# Fitting a helical minibinder to a cyclase surface

The site on this cyclase poses a problem of mixed chemistry. Much of it consists of loops, where nonpolar side chains and exposed backbone lie among lysines and glutamates. A binder has to cover the nonpolar patches while leaving the polar groups either a partner or access to water.

Target sequence: MVYVLIRHVVEDFSKWKPGFDEHGSTRKKSGSKGGMLFRTSDDPNSLAILFEWDTIENARKFTESAELKQKMEEVGVISKPEIIFLDKIEDVIV

Starting minibinder, 86 residues: SNDDDEMEFLIIIASGTMKRIKSLEKKGKTADAERLKKRLKKVQKKESKEAREKLIAELKKLAEENKDDPELAATYREAAELLESI

Co-folded model of the target and the binder:
């Protein structure tokens, strides 16, 4: 089990969100287990997504795909995405 | 290794965003177009000056290579000009 942190800025969240949701079946087929969607407190269009993925191989295949690059432009991503692959060490209780 | 892939992605974003800016202007949505211009410039300011200069050069090259499609060439040129204004 691996995690993928994605950071990028979008043109307009209300335009981006439906396209992101529509792409969900493709993410699931590609090995996504879901995750959390965040926005920064001072810029509602600056987003962070923490995905859980089945394997690092599938996560890299998806995040490095030409299909994802085209989808990101289509849904209004306007910054270079930062994509970080993570292994969880522990749950922090407090 | 993936410098070419990263540059391709930056070109797609800049030109795609400029296409949307031009569409807003054509529809008379000038305030929305100016807001989007400011947002694109803000995100590009976070890139190194070297990376931004390479992107500008690539956009100008694409404008010249696509002279037979005036609207596409203008999109590339205007994207380069916007980034130069940073």

Every structure and effect reported here was computed by modelling the complex, and none was measured.

In the starting model, binder helix 1 laid F9, I12, I13 and T17 across the target between K69 and P81, with salt bridges from binder E6 and R20 at either end. Helix 2 added L36, R39 and V43 around target V9 to E11. Each variant was made from, and compared with, the best design so far, called the incumbent. Below, residues belong to the binder unless assigned to the target.

## Helix 1 along the target's I78–K80 loop

T17Y put a large aromatic side chain in place of a threonine that rested against target I78. The mutation was predicted to diminish binding. The variant could not be placed reliably on the target, perhaps because the ring needed more room than the loop allowed.

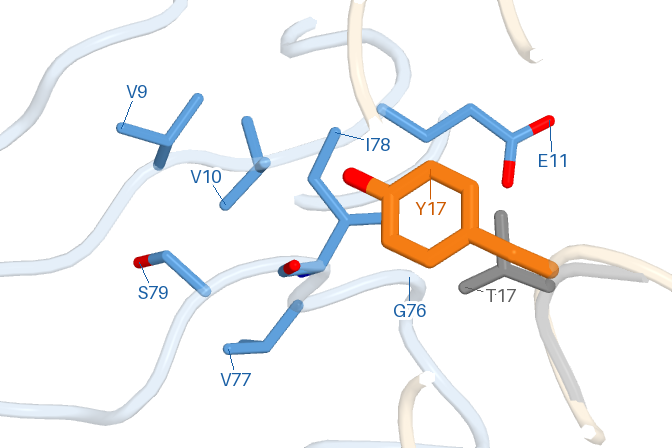
T17Y laid onto the earlier pose near target E11, V77 and I78, with the old side chain gray, the new one orange and target residues blue. Dashes in these pictures mark polar contacts in a single prediction; only those that persist from model to model count as bonds in the text.

One turn earlier in the helix, I13P replaced an isoleucine that also touched target I78. This was a predicted gain, and the variant became the incumbent. P13 packed against both target I78 and S79. Elsewhere, D5 and E8 formed salt bridges with target K69 and F9 reached target I83, while R20 lost its salt bridge to target E73 and R39 its contact with target N45. Proline usually destabilizes a helix, but here its compact ring, or a small bend, may have let the helix sit closer.

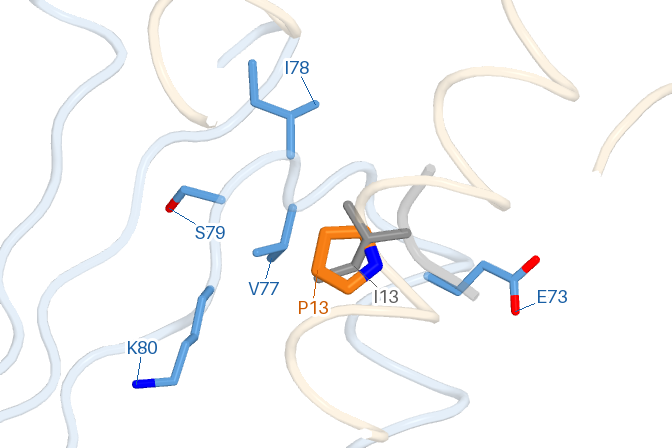
I13P beside target I78, S79 and K80.

T17V exchanged the hydroxyl of the threonine on target I78 for a methyl group. A large loss was predicted, and no dependable binding geometry emerged. Valine and threonine are almost the same shape, which suggested that the hydroxyl mattered, although the contacts showed no hydrogen bond from it to the target.

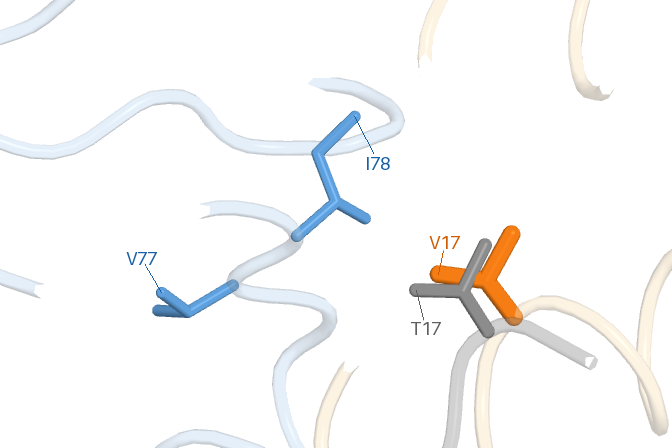
T17V with target V77 and I78.

L10E introduced an acid where leucine had lain against target K80. It was predicted to be strongly deleterious, leaving the binder's placement uncertain. Lysine has a long hydrocarbon stem beneath its charge, and covering that stem was probably worth more than offering another carboxylate.

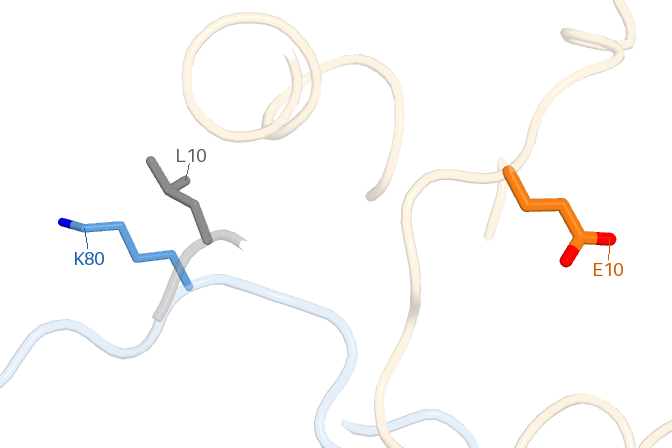
L10E laid onto the earlier pose next to target K80.

In T17E, the threonine touching target I78 became a longer, charged residue. Predicted binding fell sharply, and the model gave no trustworthy arrangement of the complex. Pressing a carboxylate against isoleucine would probably strip away its water without supplying a partner.

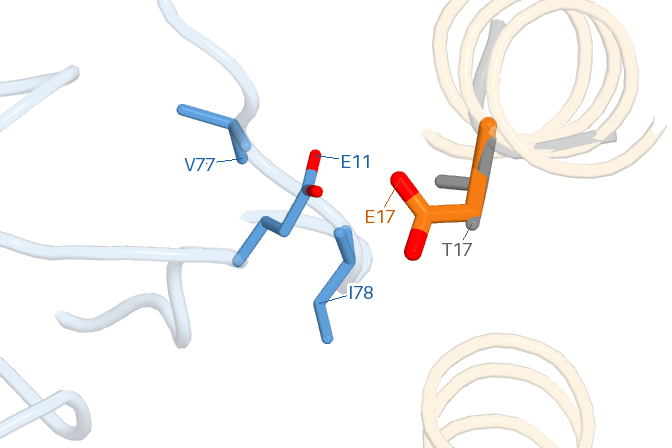
T17E superimposed on the earlier pose, with target E11, V77 and I78.

P13Q swapped the proline on target I78 and S79 for a flexible amide. The result was a large predicted loss, with no reliable contacts to inspect. Glutamine is the better helix former, so local fit apparently counted for more than helix propensity.

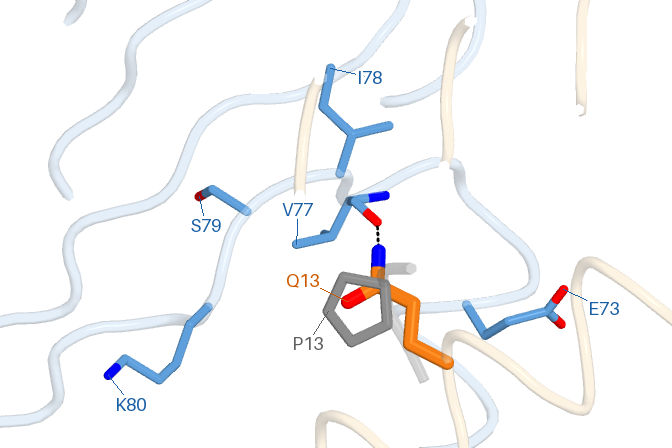
P13Q alongside target V77 through K80.

P13H presented an imidazole ring at the same contact with target I78 and S79. This too was predicted to diminish binding greatly, and the complex was poorly defined. Taken with isoleucine and glutamine, histidine pointed to a position that preferred something compact and nonpolar, or proline's particular backbone shape.

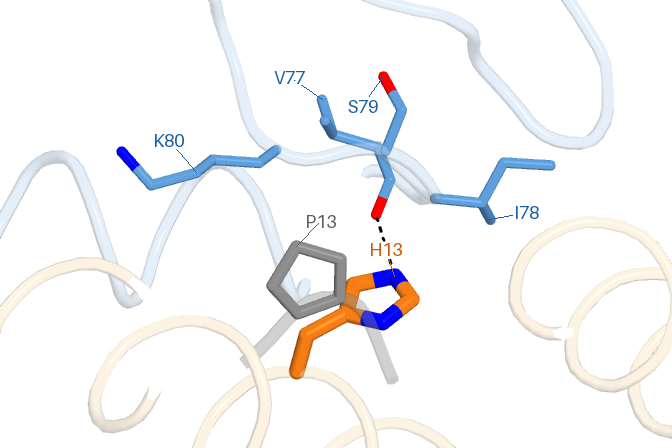
P13H facing target I78, S79 and K80.

## The binder's loops

S1D added a negative charge at the amino terminus, where serine had no consistent contact with the target. The mutation was predicted to be neutral and was not kept. Aspartate found no steady partner either, as might be expected at a mobile chain end.

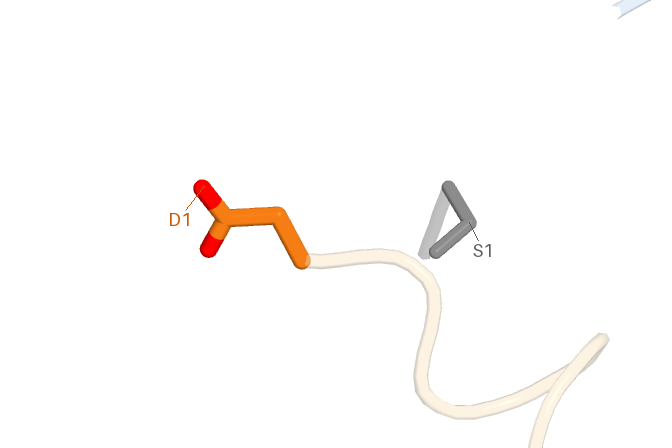
S1D with the old binder laid onto the new pose and no target residue near enough to draw.

E47Y replaced a loop glutamate that leaned on target K80. Predicted binding was essentially unchanged, so the incumbent stood. Tyrosine preserved the packing and added a hydrogen bond to that lysine's backbone. The new bond may simply have offset the loss of a favorable charge.

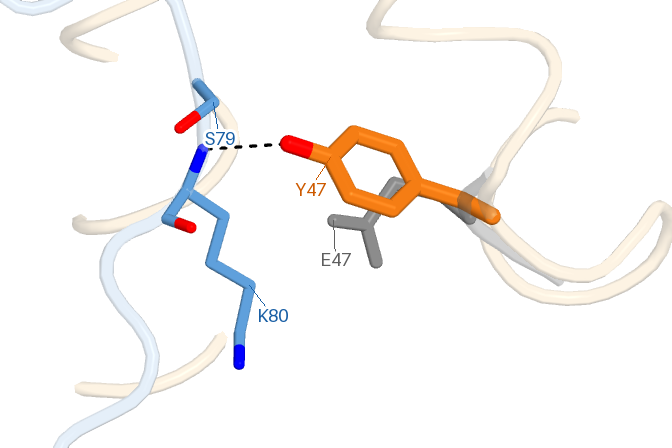
E47Y near target S79 and K80.

## Helix 1 between the target's helix and loops

G16D gave a side chain to a glycine that only grazed target E73. It was predicted to be highly deleterious, and the binder had no well-defined position. Aspartate probably crowded a close approach while bringing two negative charges together.

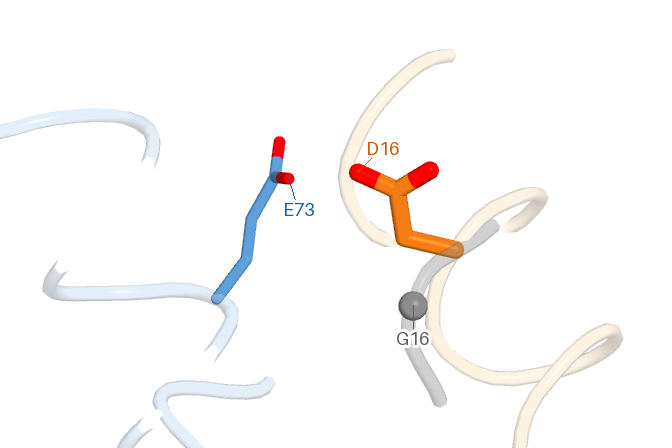
G16D opposite target E73.

F9L trimmed a phenylalanine that contacted target K69, P81 and I83. The mutation was predicted to boost binding and joined I13P in the incumbent. Leucine kept the contacts with target K69 and P81 but no longer reached target I83. The contacts alone did not explain the gain; a smaller hydrophobic group may have seated more comfortably.

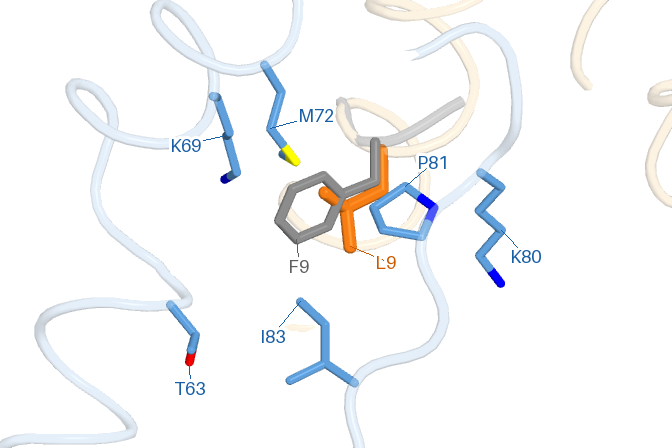
F9L among target K69, M72, P81 and I83.

T17F set a phenyl ring where threonine met target I78. A large predicted loss followed, without a credible docked structure. Tyrosine, valine, glutamate and phenylalanine had all fared worse than threonine, suggesting a need for both small size and a hydroxyl.

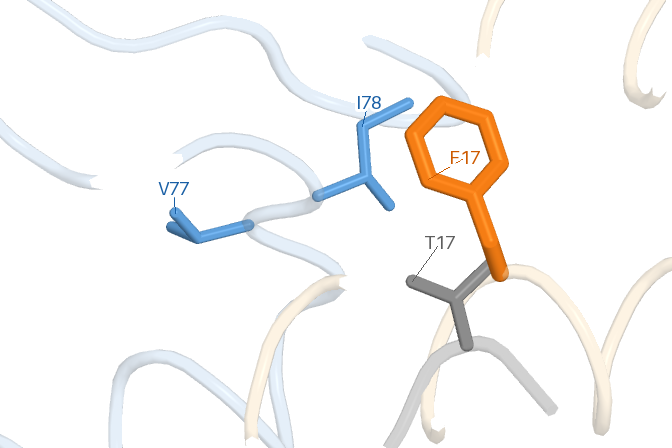
T17F next to target V77 and I78.

G16D was tried again, now with L9 present, at the glycine that skimmed target E73. It was again predicted to diminish binding severely, and the placement remained uncertain. The smaller residue at position 9 had apparently done nothing to accommodate an acid here.

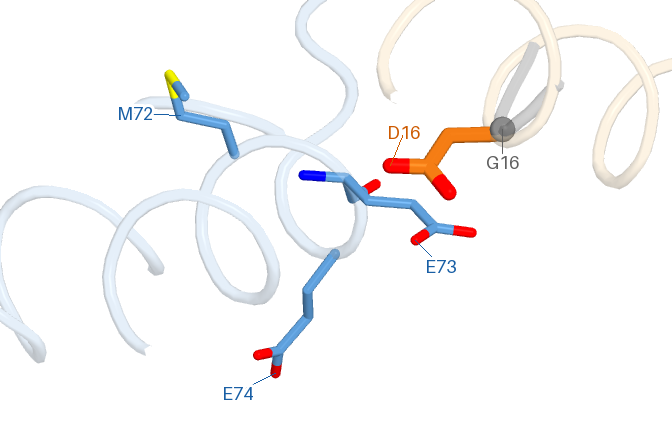
G16D laid onto the earlier pose beside target M72, E73 and E74.

Farther along helix 1, L24Y replaced a leucine that made no steady contact with the target. This brought a large predicted gain, and the variant became the incumbent. Y24 hydrogen-bonded to target E11, while R20 picked up packing against target G76 and a hydrogen bond to the backbone of target E73. Tyrosine probably spanned a gap that leucine could not, securing this end of the helix.

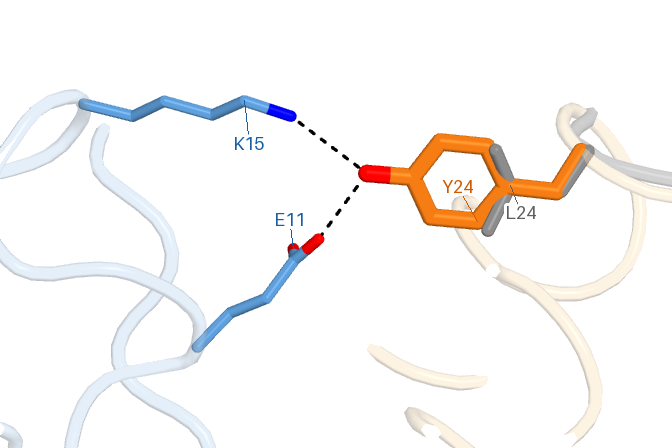
L24Y with target E11 and K15.

T17V was repeated with L9 and Y24 in place, again altering the residue on target I78. The mutation was still predicted to be strongly deleterious, with no reliable model of the complex. The added hydrogen bond at position 24 did not seem to compensate for whatever threonine supplied.

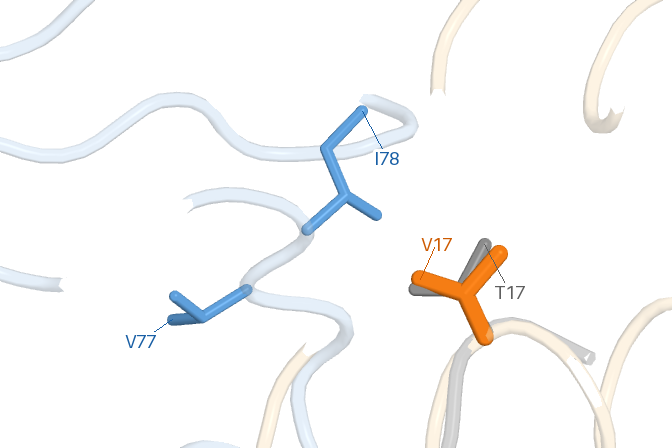
T17V beside target V77 and I78.

## The charged flanks near target K69 and E11

Near the start of helix 1, D5Y replaced an aspartate that formed a salt bridge with target K69. The predicted effect was neutral, and D5 stayed. Tyrosine packed against target T63 and E64 and hydrogen-bonded to the backbone of the former. However, the salt bridge disappeared, L9 lost contact with target K69, and R20 with target G76. These changes plausibly cancelled out.

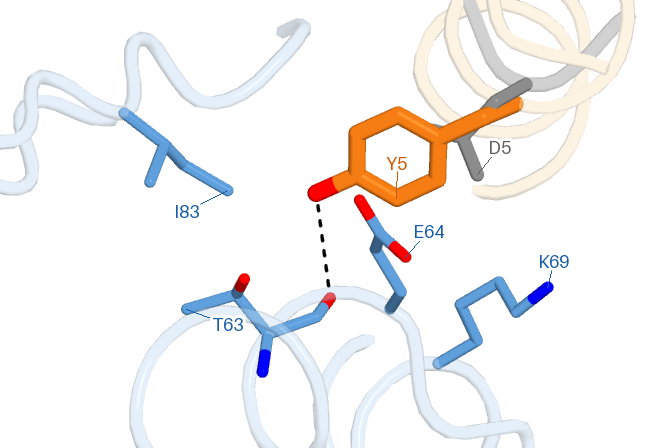
D5Y among target T63, E64, K69 and I83.

R35E reversed the charge of a helix 2 arginine that had no persistent target contact. Neither a gain nor a loss was predicted, and the incumbent was retained. Glutamate also lacked a steady partner, so the position was probably too exposed to solvent for its charge to matter.

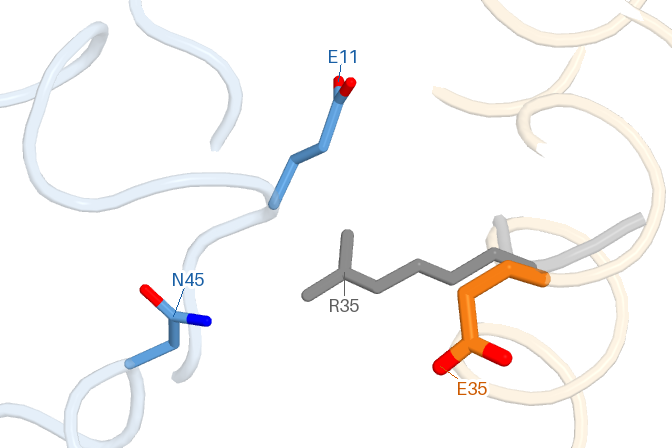
R35E shown with target E11 and N45.

I12Q placed a polar side chain in helix 1 where isoleucine had packed against target K69 and E73. It was predicted to diminish binding substantially. Glutamine still touched target K69 and even hydrogen-bonded to its backbone, but the packing against target E73 was gone. A nonpolar group spanning both residues appeared to be worth more than the new bond.

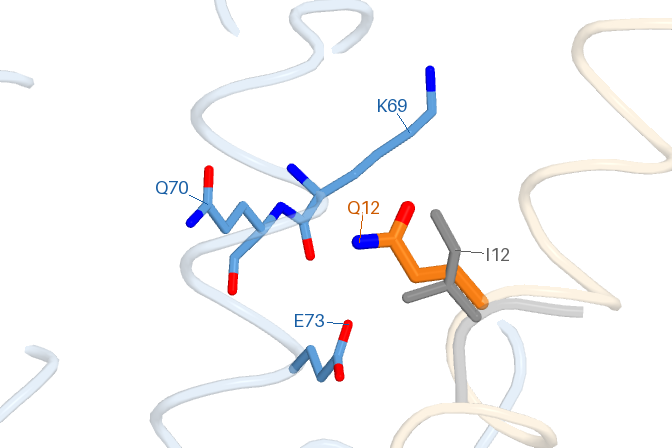
I12Q against target K69, Q70 and E73.

## The interface as a whole

The best design carried I13P, F9L and L24Y. Its interface was modelled with confidence, and its predicted binding was far better than that of the starting design.

Final sequence: SNDDDEMELLIIPASGTMKRIKSYEKKGKTADAERLKKRLKKVQKKESKEAREKLIAELKKLAEENKDDPELAATYREAAELLESI

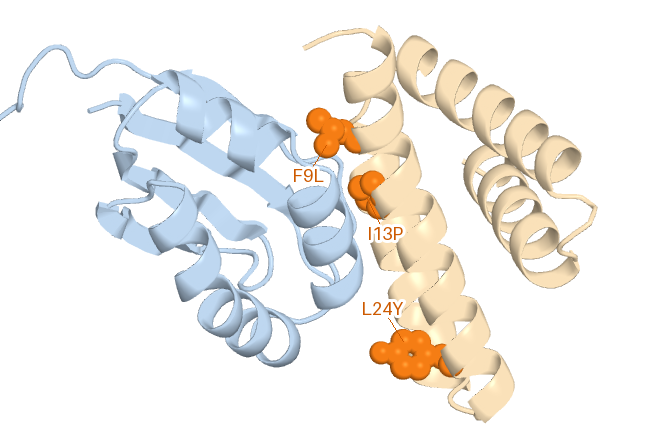
The final complex, with the target pale blue, the binder pale orange and side chains that differ from the start as orange spheres.

The predictions favored a closely fitting helix 1: leucines at 9 and 10 against target K69, K80 and P81, isoleucine at 12 across target K69 and E73, and proline at 13 and threonine at 17 on target I78. Glycine at 16 appeared to leave needed clearance, and tyrosine at 24 extended the interface to target E11.

Around this center, the final model paired D5 and E8 with target K69, E6 with target K80, K19 with target E73, and R20 with target E11. From helix 2, L36, R39 and V43 covered target V9 to E11, I78 and S79, though these positions were never varied. The substitutions at 1, 5, 35 and 47 made little predicted difference, although S1 did hydrogen-bond to target E64 in the final model.

The predictions disfavored acids at 10, 16 and 17, glutamine at 12 or 13, histidine at 13, and valine or aromatic rings at 17. Overall, they favored compact, uncharged side chains at the center, nonpolar cover for the stems of the target's charged residues, and polar contacts at the rim that left the central packing intact.